Client: My target is an archaeal transcription elongation factor: MGRRRRKVVHIPKKRLPKFFSCPRCGKETVRVEIFREESRANVGCSSCGLQEEFQLKSAQSEVDVYCMFTDRIYGSSRRASAKDGKEV

The starting minibinder is: SREEVIRKATRIIRFFSLNSPENIREMAEKTARELGYSSPEEAARRYGGEAEEVARLVRELPDPEEAAREVVRRAGSAREVIGRLAAYGYMLLQ

The predicted pose of the binder on its target:
Amino acid sequence: MGRRRRKVVHIPKKRLPKFFSCPRCGKETVRVEIFREESRANVGCSSCGLQEEFQLKSAQSEVDVYCMFTDRIYGSSRRASAKDGKEV
Amino acid sequence: SREEVIRKATRIIRFFSLNSPENIREMAEKTARELGYSSPEEAARRYGGEAEEVARLVRELPDPEEAAREVVRRAGSAREVIGRLAAYGYMLLQ
């Protein structure tokens, strides 16, 4: 019987990467990176290259940042058309 | 305000439509906790029938914003909107 030794942790135990669906290409390749000390985050899709940067407020989670990302992507594609169609 | 509630509901519905069950569970749990429910399961106990209605609206309407506006119209309060959405998220995990 093989005895499994406990995992040697030489590599810092990062959170397992959490991937979200890309609002543009549909692939589950969006990653959120949070830089707490800089109060910012990067969100990017490794499949289609969509990438955004955000200024963070207090305790925003990866899910919160992802939602900011989808709001921006949906807003820019829809709002650009509607905005130009209004009175000036 | 009503538009803020609609925007929040749109985010939640869109999230549920875009993401896998593991991510849906995390959002549903976050949503339930935000309103003081102990779990999405508790919300589903209170809003089970309404969760089925949310599912129908999401399926039948053209996009998450349209569905969100209708959920907000039917619920009557921000608390009920979020409770219904938490229950809907739990239903999707079934």
């Amino acid at each position: 019987m093989g005895r499994r030794r406990r995992k040697v942790v030489h590599i810092p135990k990062k959170r397992l990467p959490k991937f979200f669906s890309c609002p543009r290409c549909g692939k589950e390749t969006v990653r959120v990176e949070i830089f707490r000390e800089e109060s910012r985050a990067n969100v990017g899709c490794s499949s289609c290259g969509l990438q955004e940067e955000f200024q963070l407020k207090s305790a925003q989670s990866e899910v919160d940042v992802y939602c900011m990302f989808t709001d921006r992507i949906y807003g820019s594609s829809r709002r650009a058309s509607a905005k130009d169609g209004k009175e000036v | 305000s009503r538009e803020e509630v609609i925007r929040k509901a749109t985010r939640i519905i869109r999230f549920f439509s875009l993401n896998s069950p593991e991510n849906i569970r995390e959002m549903a749990e976050k949503t339930a906790r935000e309103l003081g429910y102990s779990s999405p399961e508790e919300a589903a106990r209170r809003y089970g029938g309404e969760a089925e209605e949310v599912a129908r609206l999401v399926r039948e309407l053209p996009d998450p914003e349209e569905a969100a506006r209708e959920v907000v119209r039917r619920a009557g309060s921000a608390r009920e909107v979020i409770g219904r959405l938490a229950a809907y998220g739990y239903m999707l995990l079934q």

How does it sit?

Consultant: Every structure and binding outcome here is computed, not measured. The binder uses its first two helices and the connecting loop. Its Phe15 nestles among target Phe20, Val63, Tyr66 and Cys67, and its Met27 also covers Val63. Binder Asn19 hydrogen-bonds to target Tyr66 and the Ser21 backbone. Binder Arg11, Glu26 and Lys30 form salt bridges with target Asp71, Lys18 and Asp64, respectively.

Client: Judge the binder variant with Phe15Ala, Leu18Thr and Asp63Asn: does binding to the target drop?

Consultant: Yes, predicted binding drops sharply, with no reliable pose. Alanine removes the central aromatic ring, a plausible cause, though these edits aren't separated.

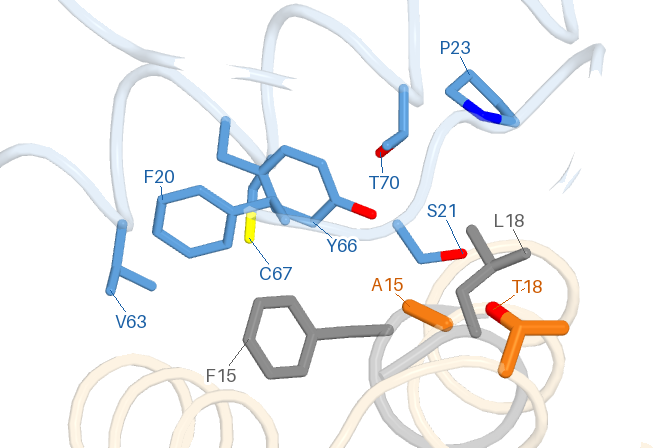
Phe15Ala and Leu18Thr near target Phe20, Ser21 and Tyr66, with old side chains gray, new ones orange and target residues blue. The close-ups each come from a single predicted structure, whose polar contacts are dashed; a bond that most other predictions lack is treated as absent in the text.

Client: How would Arg11Pro, Asn19Asp and Ser20Ala change the interaction?

Consultant: They would weaken it greatly in the prediction, leaving no dependable placement. Proline may disrupt the first helix, aspartate lacks asparagine's hydrogen-bond donor, and alanine cannot keep serine's bond to target Glu28.

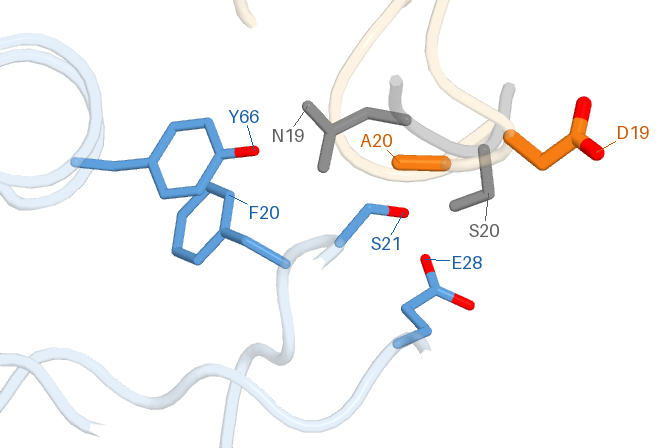
Asn19Asp and Ser20Ala, overlaid on the parent pose, near target Ser21 and Glu28.

Client: Is the Phe15Val, Asn19Ile and Glu26Asp variant going to bind worse?

Consultant: Yes, predictions say far worse, and its position is uncertain. It shortens two contacting side chains and removes the loop's hydrogen-bonding amide, any of which could matter.

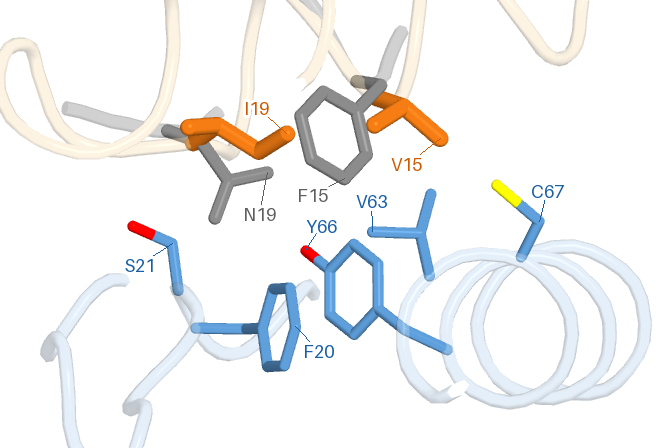
Phe15Val and Asn19Ile, overlaid on the parent pose, near target Phe20 and Tyr66.

Client: Judge Arg11Gln: does binding drop?

Consultant: No, predicted binding climbs. Glutamine still rests against target Cys67 and Asp71, exchanging the Asp71 salt bridge for a hydrogen bond. A shorter, neutral side chain may fit more comfortably here. This becomes the parent sequence, the base for further edits.

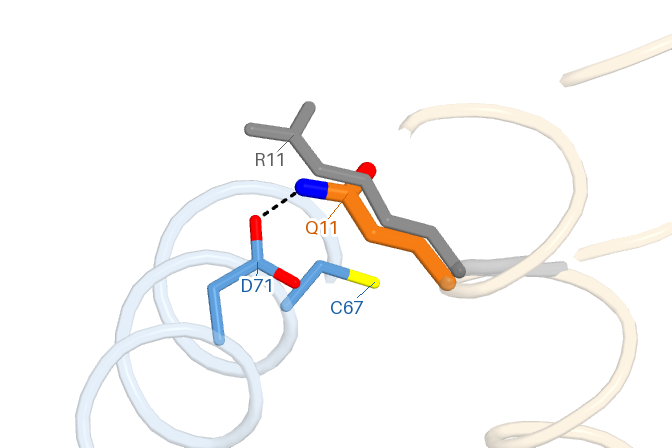
Arg11Gln beside target Cys67 and Asp71.

Client: How would Gln11Arg, Phe15Met and Asn23Leu change the interaction?

Consultant: They would be expected to weaken it severely, and no convincing pose emerges. The variant undoes the glutamine gain and replaces the ring against target Phe20 and Tyr66 with a flexible chain, but each edit's share is unclear.

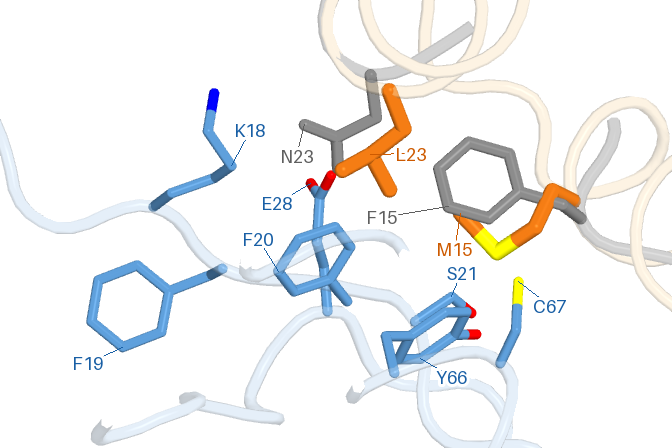
Phe15Met and Asn23Leu, overlaid on the parent pose, near target Phe19, Phe20 and Tyr66.

Client: Is Asn23Leu alone going to bind worse?

Consultant: No, better, as modelled. Leucine gives up a hydrogen bond to the target's Phe19 backbone, and binder Ser20 loses its bond to target Glu28. Packing against target Phe20 remains, suggesting that a nonpolar partner for that ring outweighs both losses. The parent sequence gains Leu23.

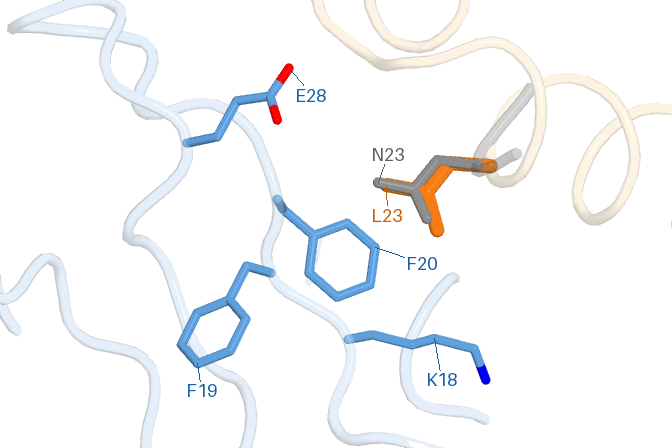
Asn23Leu beside target Lys18, Phe19 and Phe20.

Client: Judge Arg14Asn, Asn19His and Met27Ile together: does binding drop?

Consultant: Yes, computed binding drops steeply, without a trustworthy pose. The original residues touch target Tyr74, Tyr66 and Val63, respectively, so changes in reach and shape could disturb several spots at once.

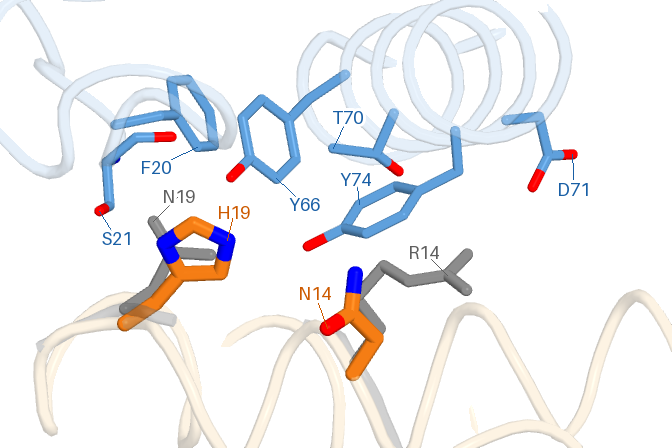
Asn19His and Arg14Asn, overlaid on the parent pose, near target Tyr66 and Tyr74.

Client: How would Phe15Val alone change the interaction?

Consultant: It would greatly weaken the modelled interaction. Valine keeps target Val63 but loses Phe20 and Tyr66. The binder shifts, and despite some new packing, its Leu18 and Asn19 lose their hydrogen bonds to the target. The ring apparently both fills the hydrophobic patch and positions the neighboring loop.

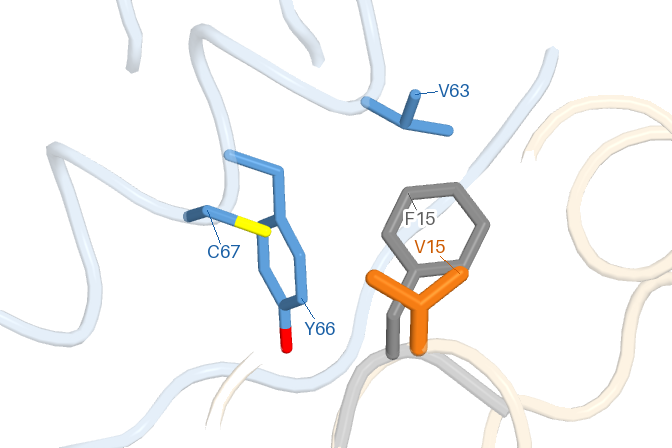
Phe15Val near target Val63, Tyr66 and Cys67, with the old binder overlaid on the new pose.

Client: Is Leu18Asn going to bind worse?

Consultant: No, about equally, by prediction. The backbone hydrogen bond to target Ser21 gives way to a glancing contact, and binder Asn19 loses target Tyr66. Binder Gln11 and Met27 gain contacts with target Cys67, perhaps compensating. The parent sequence keeps leucine.

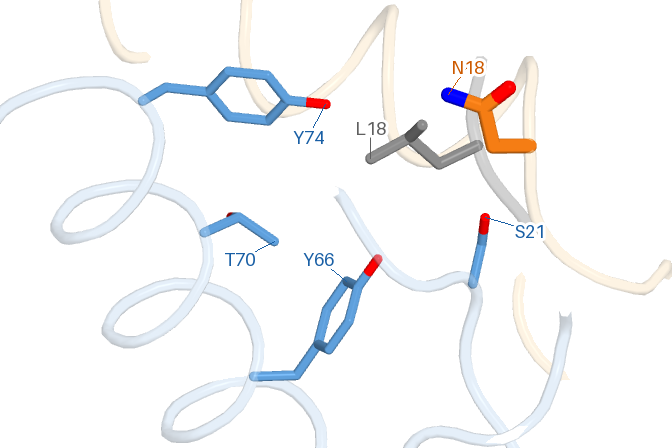
Leu18Asn near target Ser21 and Tyr66.

Client: Judge Ser20Ala, Pro62Gly and Ile82Leu together: does binding drop?

Consultant: No, it climbs in the prediction. Binder position 20 only grazes target Glu28 before and after, and the other two make no consistent target contact, so the contacts don't explain the gain. All three enter the parent sequence.

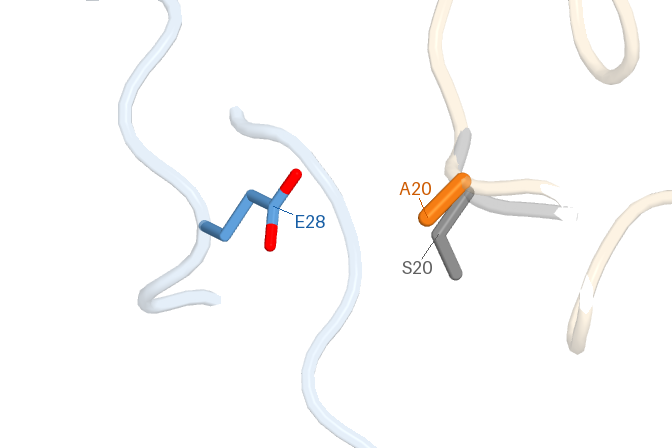
Ser20Ala near target Glu28.

Client: How would Phe15Leu, Glu26Asp and Met27Lys change the interaction?

Consultant: They would weaken predicted binding drastically, leaving the pose unresolved. All three original residues touch target Val63. Losing the ring, shortening the acid and adding charge may each spoil that nonpolar packing.

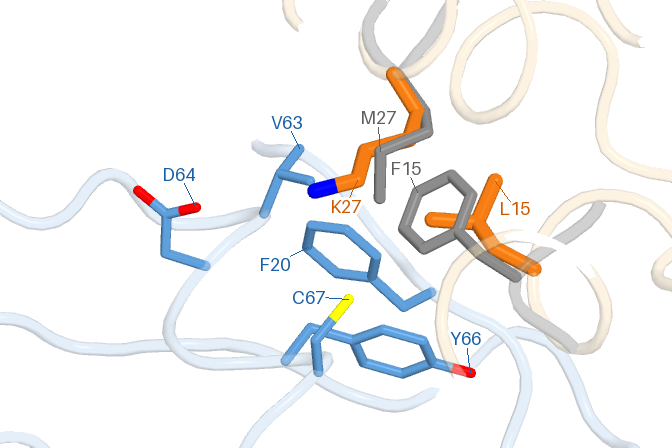
Phe15Leu and Met27Lys, overlaid on the parent pose, near target Val63 and Tyr66.

Client: Is Glu26Asp alone going to bind worse?

Consultant: Yes, it is predicted to be worse. Aspartate keeps the salt bridge with target Lys18 but loses the packing against Lys18 and Val63. Glutamate's extra methylene seems to supply something that charge alone cannot.

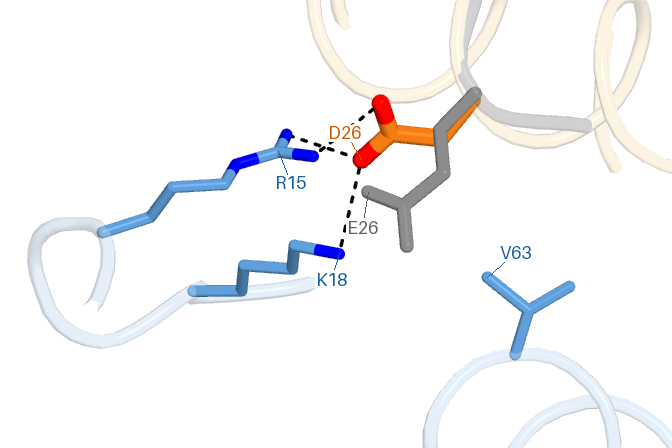
Glu26Asp near target Lys18 and Val63.

Client: Judge Met27Glu: does binding drop?

Consultant: Yes, modelled binding drops heavily, and no pose is credible. Methionine covers target Val63, where a carboxylate would probably shed water with little in return.

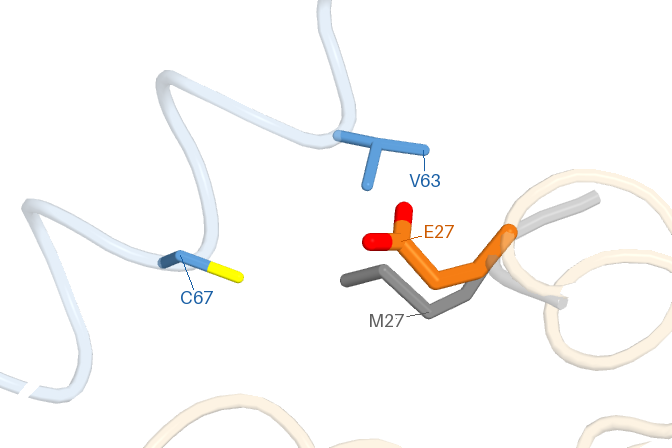
Met27Glu, overlaid on the parent pose, near target Val63 and Cys67.

Client: How would Arg14Phe change the interaction?

Consultant: It would be expected to weaken it greatly, with no reliable placement. Arginine lies against target Tyr74, and a rigid, neutral ring may lack the reach or charge that suits this contact.

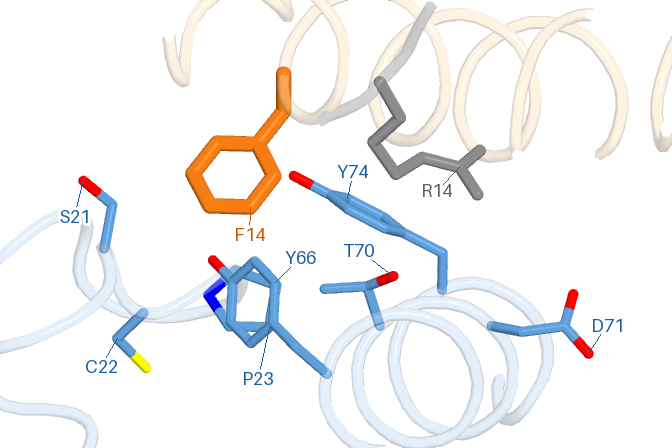
Arg14Phe near target Thr70, Asp71 and Tyr74.

Client: Is the Arg7Pro, Gln11Ala and Glu65Ala variant going to bind worse?

Consultant: Yes, far worse as computed, and its pose is doubtful. In the parent sequence, Arg7 and Glu65 form salt bridges with target Asp71 and Arg78. The edits remove both charges and Gln11's amide, and proline may also distort the helix.

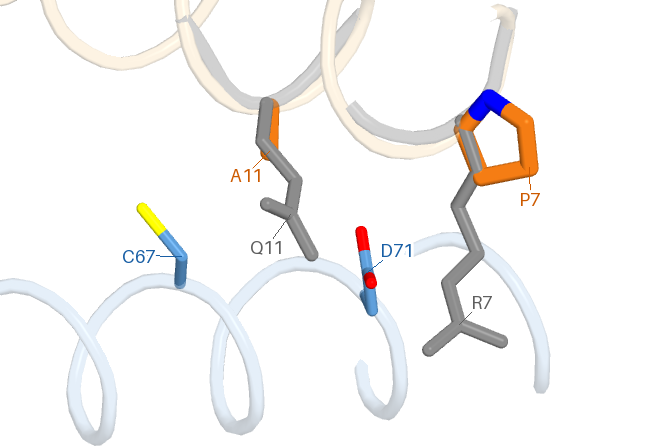
Gln11Ala and Arg7Pro, overlaid on the parent pose, near target Cys67 and Asp71.

Client: Judge Gln11Lys, Met27Trp and Lys30Asn together: does binding drop?

Consultant: Yes, predicted binding plunges, with no settled pose. Lysine replaces the favored glutamine, tryptophan may crowd target Val63, and asparagine cannot form a salt bridge with target Asp64. No single cause is isolated.

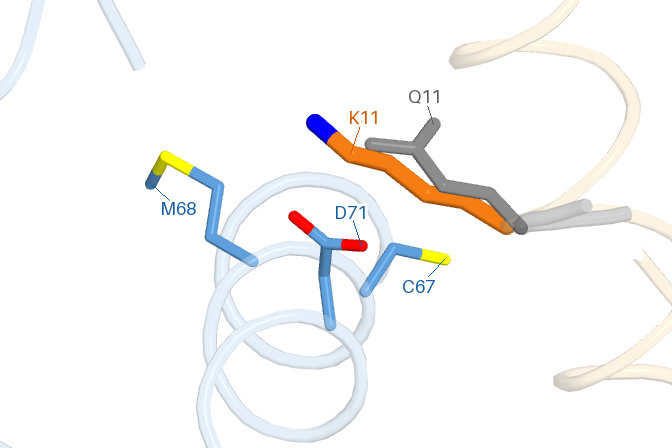
Gln11Lys near target Cys67 and Asp71.

Client: How would Lys30Arg change the interaction?

Consultant: It likely wouldn't change it, according to the predictions. Arginine keeps the bridge to target Asp64 and adds packing against Val63, while binder Glu65 loses its bridge to target Arg78. Either positive residue seems acceptable, and the parent sequence keeps lysine.

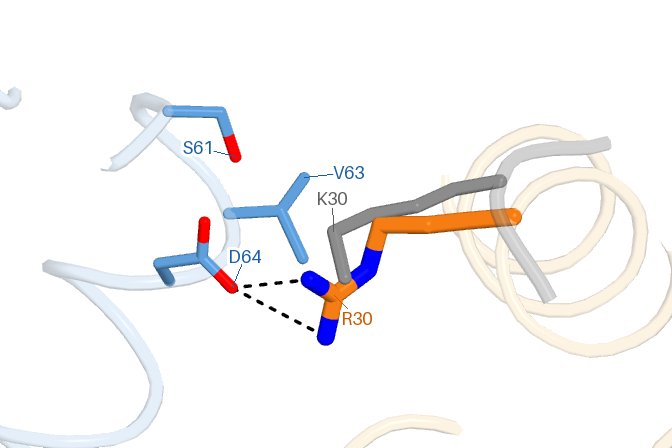
Lys30Arg beside target Val63 and Asp64.

Client: Is Gln11Trp going to bind worse?

Consultant: Yes, far worse in the prediction. Yet tryptophan still touches target Cys67 and Asp71 and hydrogen-bonds to the latter, so the contacts don't account for the loss.

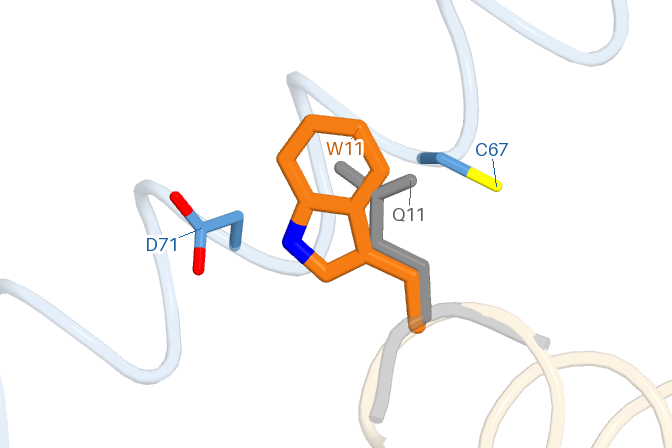
Gln11Trp beside target Cys67 and Asp71.

Client: Which design comes out best?

Consultant: The one carrying Arg11Gln, Ser20Ala, Asn23Leu, Pro62Gly and Ile82Leu. It is predicted to bind far better than the start, with a confidently modelled interface: SREEVIRKATQIIRFFSLNAPELIREMAEKTARELGYSSPEEAARRYGGEAEEVARLVRELGDPEEAAREVVRRAGSAREVLGRLAAYGYMLLQ

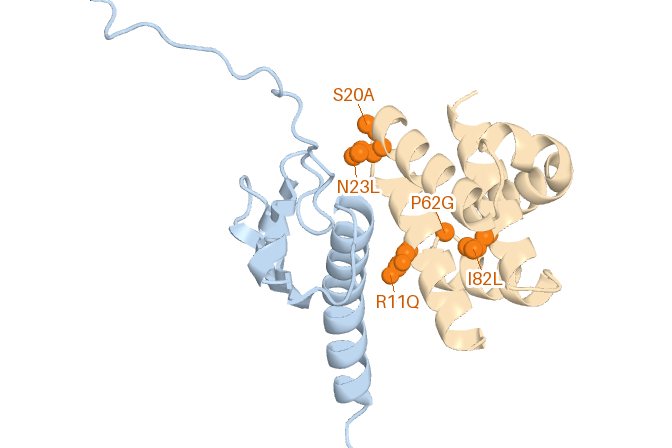
The final complex, with the target pale blue, the binder pale orange and side chains that differ from the start as orange spheres.

Client: What does this target want from a binder?

Consultant: The predictions favor nonpolar cover for target Phe20, Val63 and Tyr66, supplied by the binder's aromatic Phe15 together with Leu23 and Met27. Around that patch, they favor binder Gln11 against target Asp71, binder Arg14 against target Tyr74, the full length of binder Glu26 against target Lys18, and lysine or arginine at binder position 30 facing target Asp64. The binder's Asn19, Arg7 and Glu65 add polar contacts, though no variant edits them singly.

The predictions argue against shrinking binder Phe15 to valine, shortening Glu26, putting an acid at position 27, or placing bulky aromatics at 11 or 14.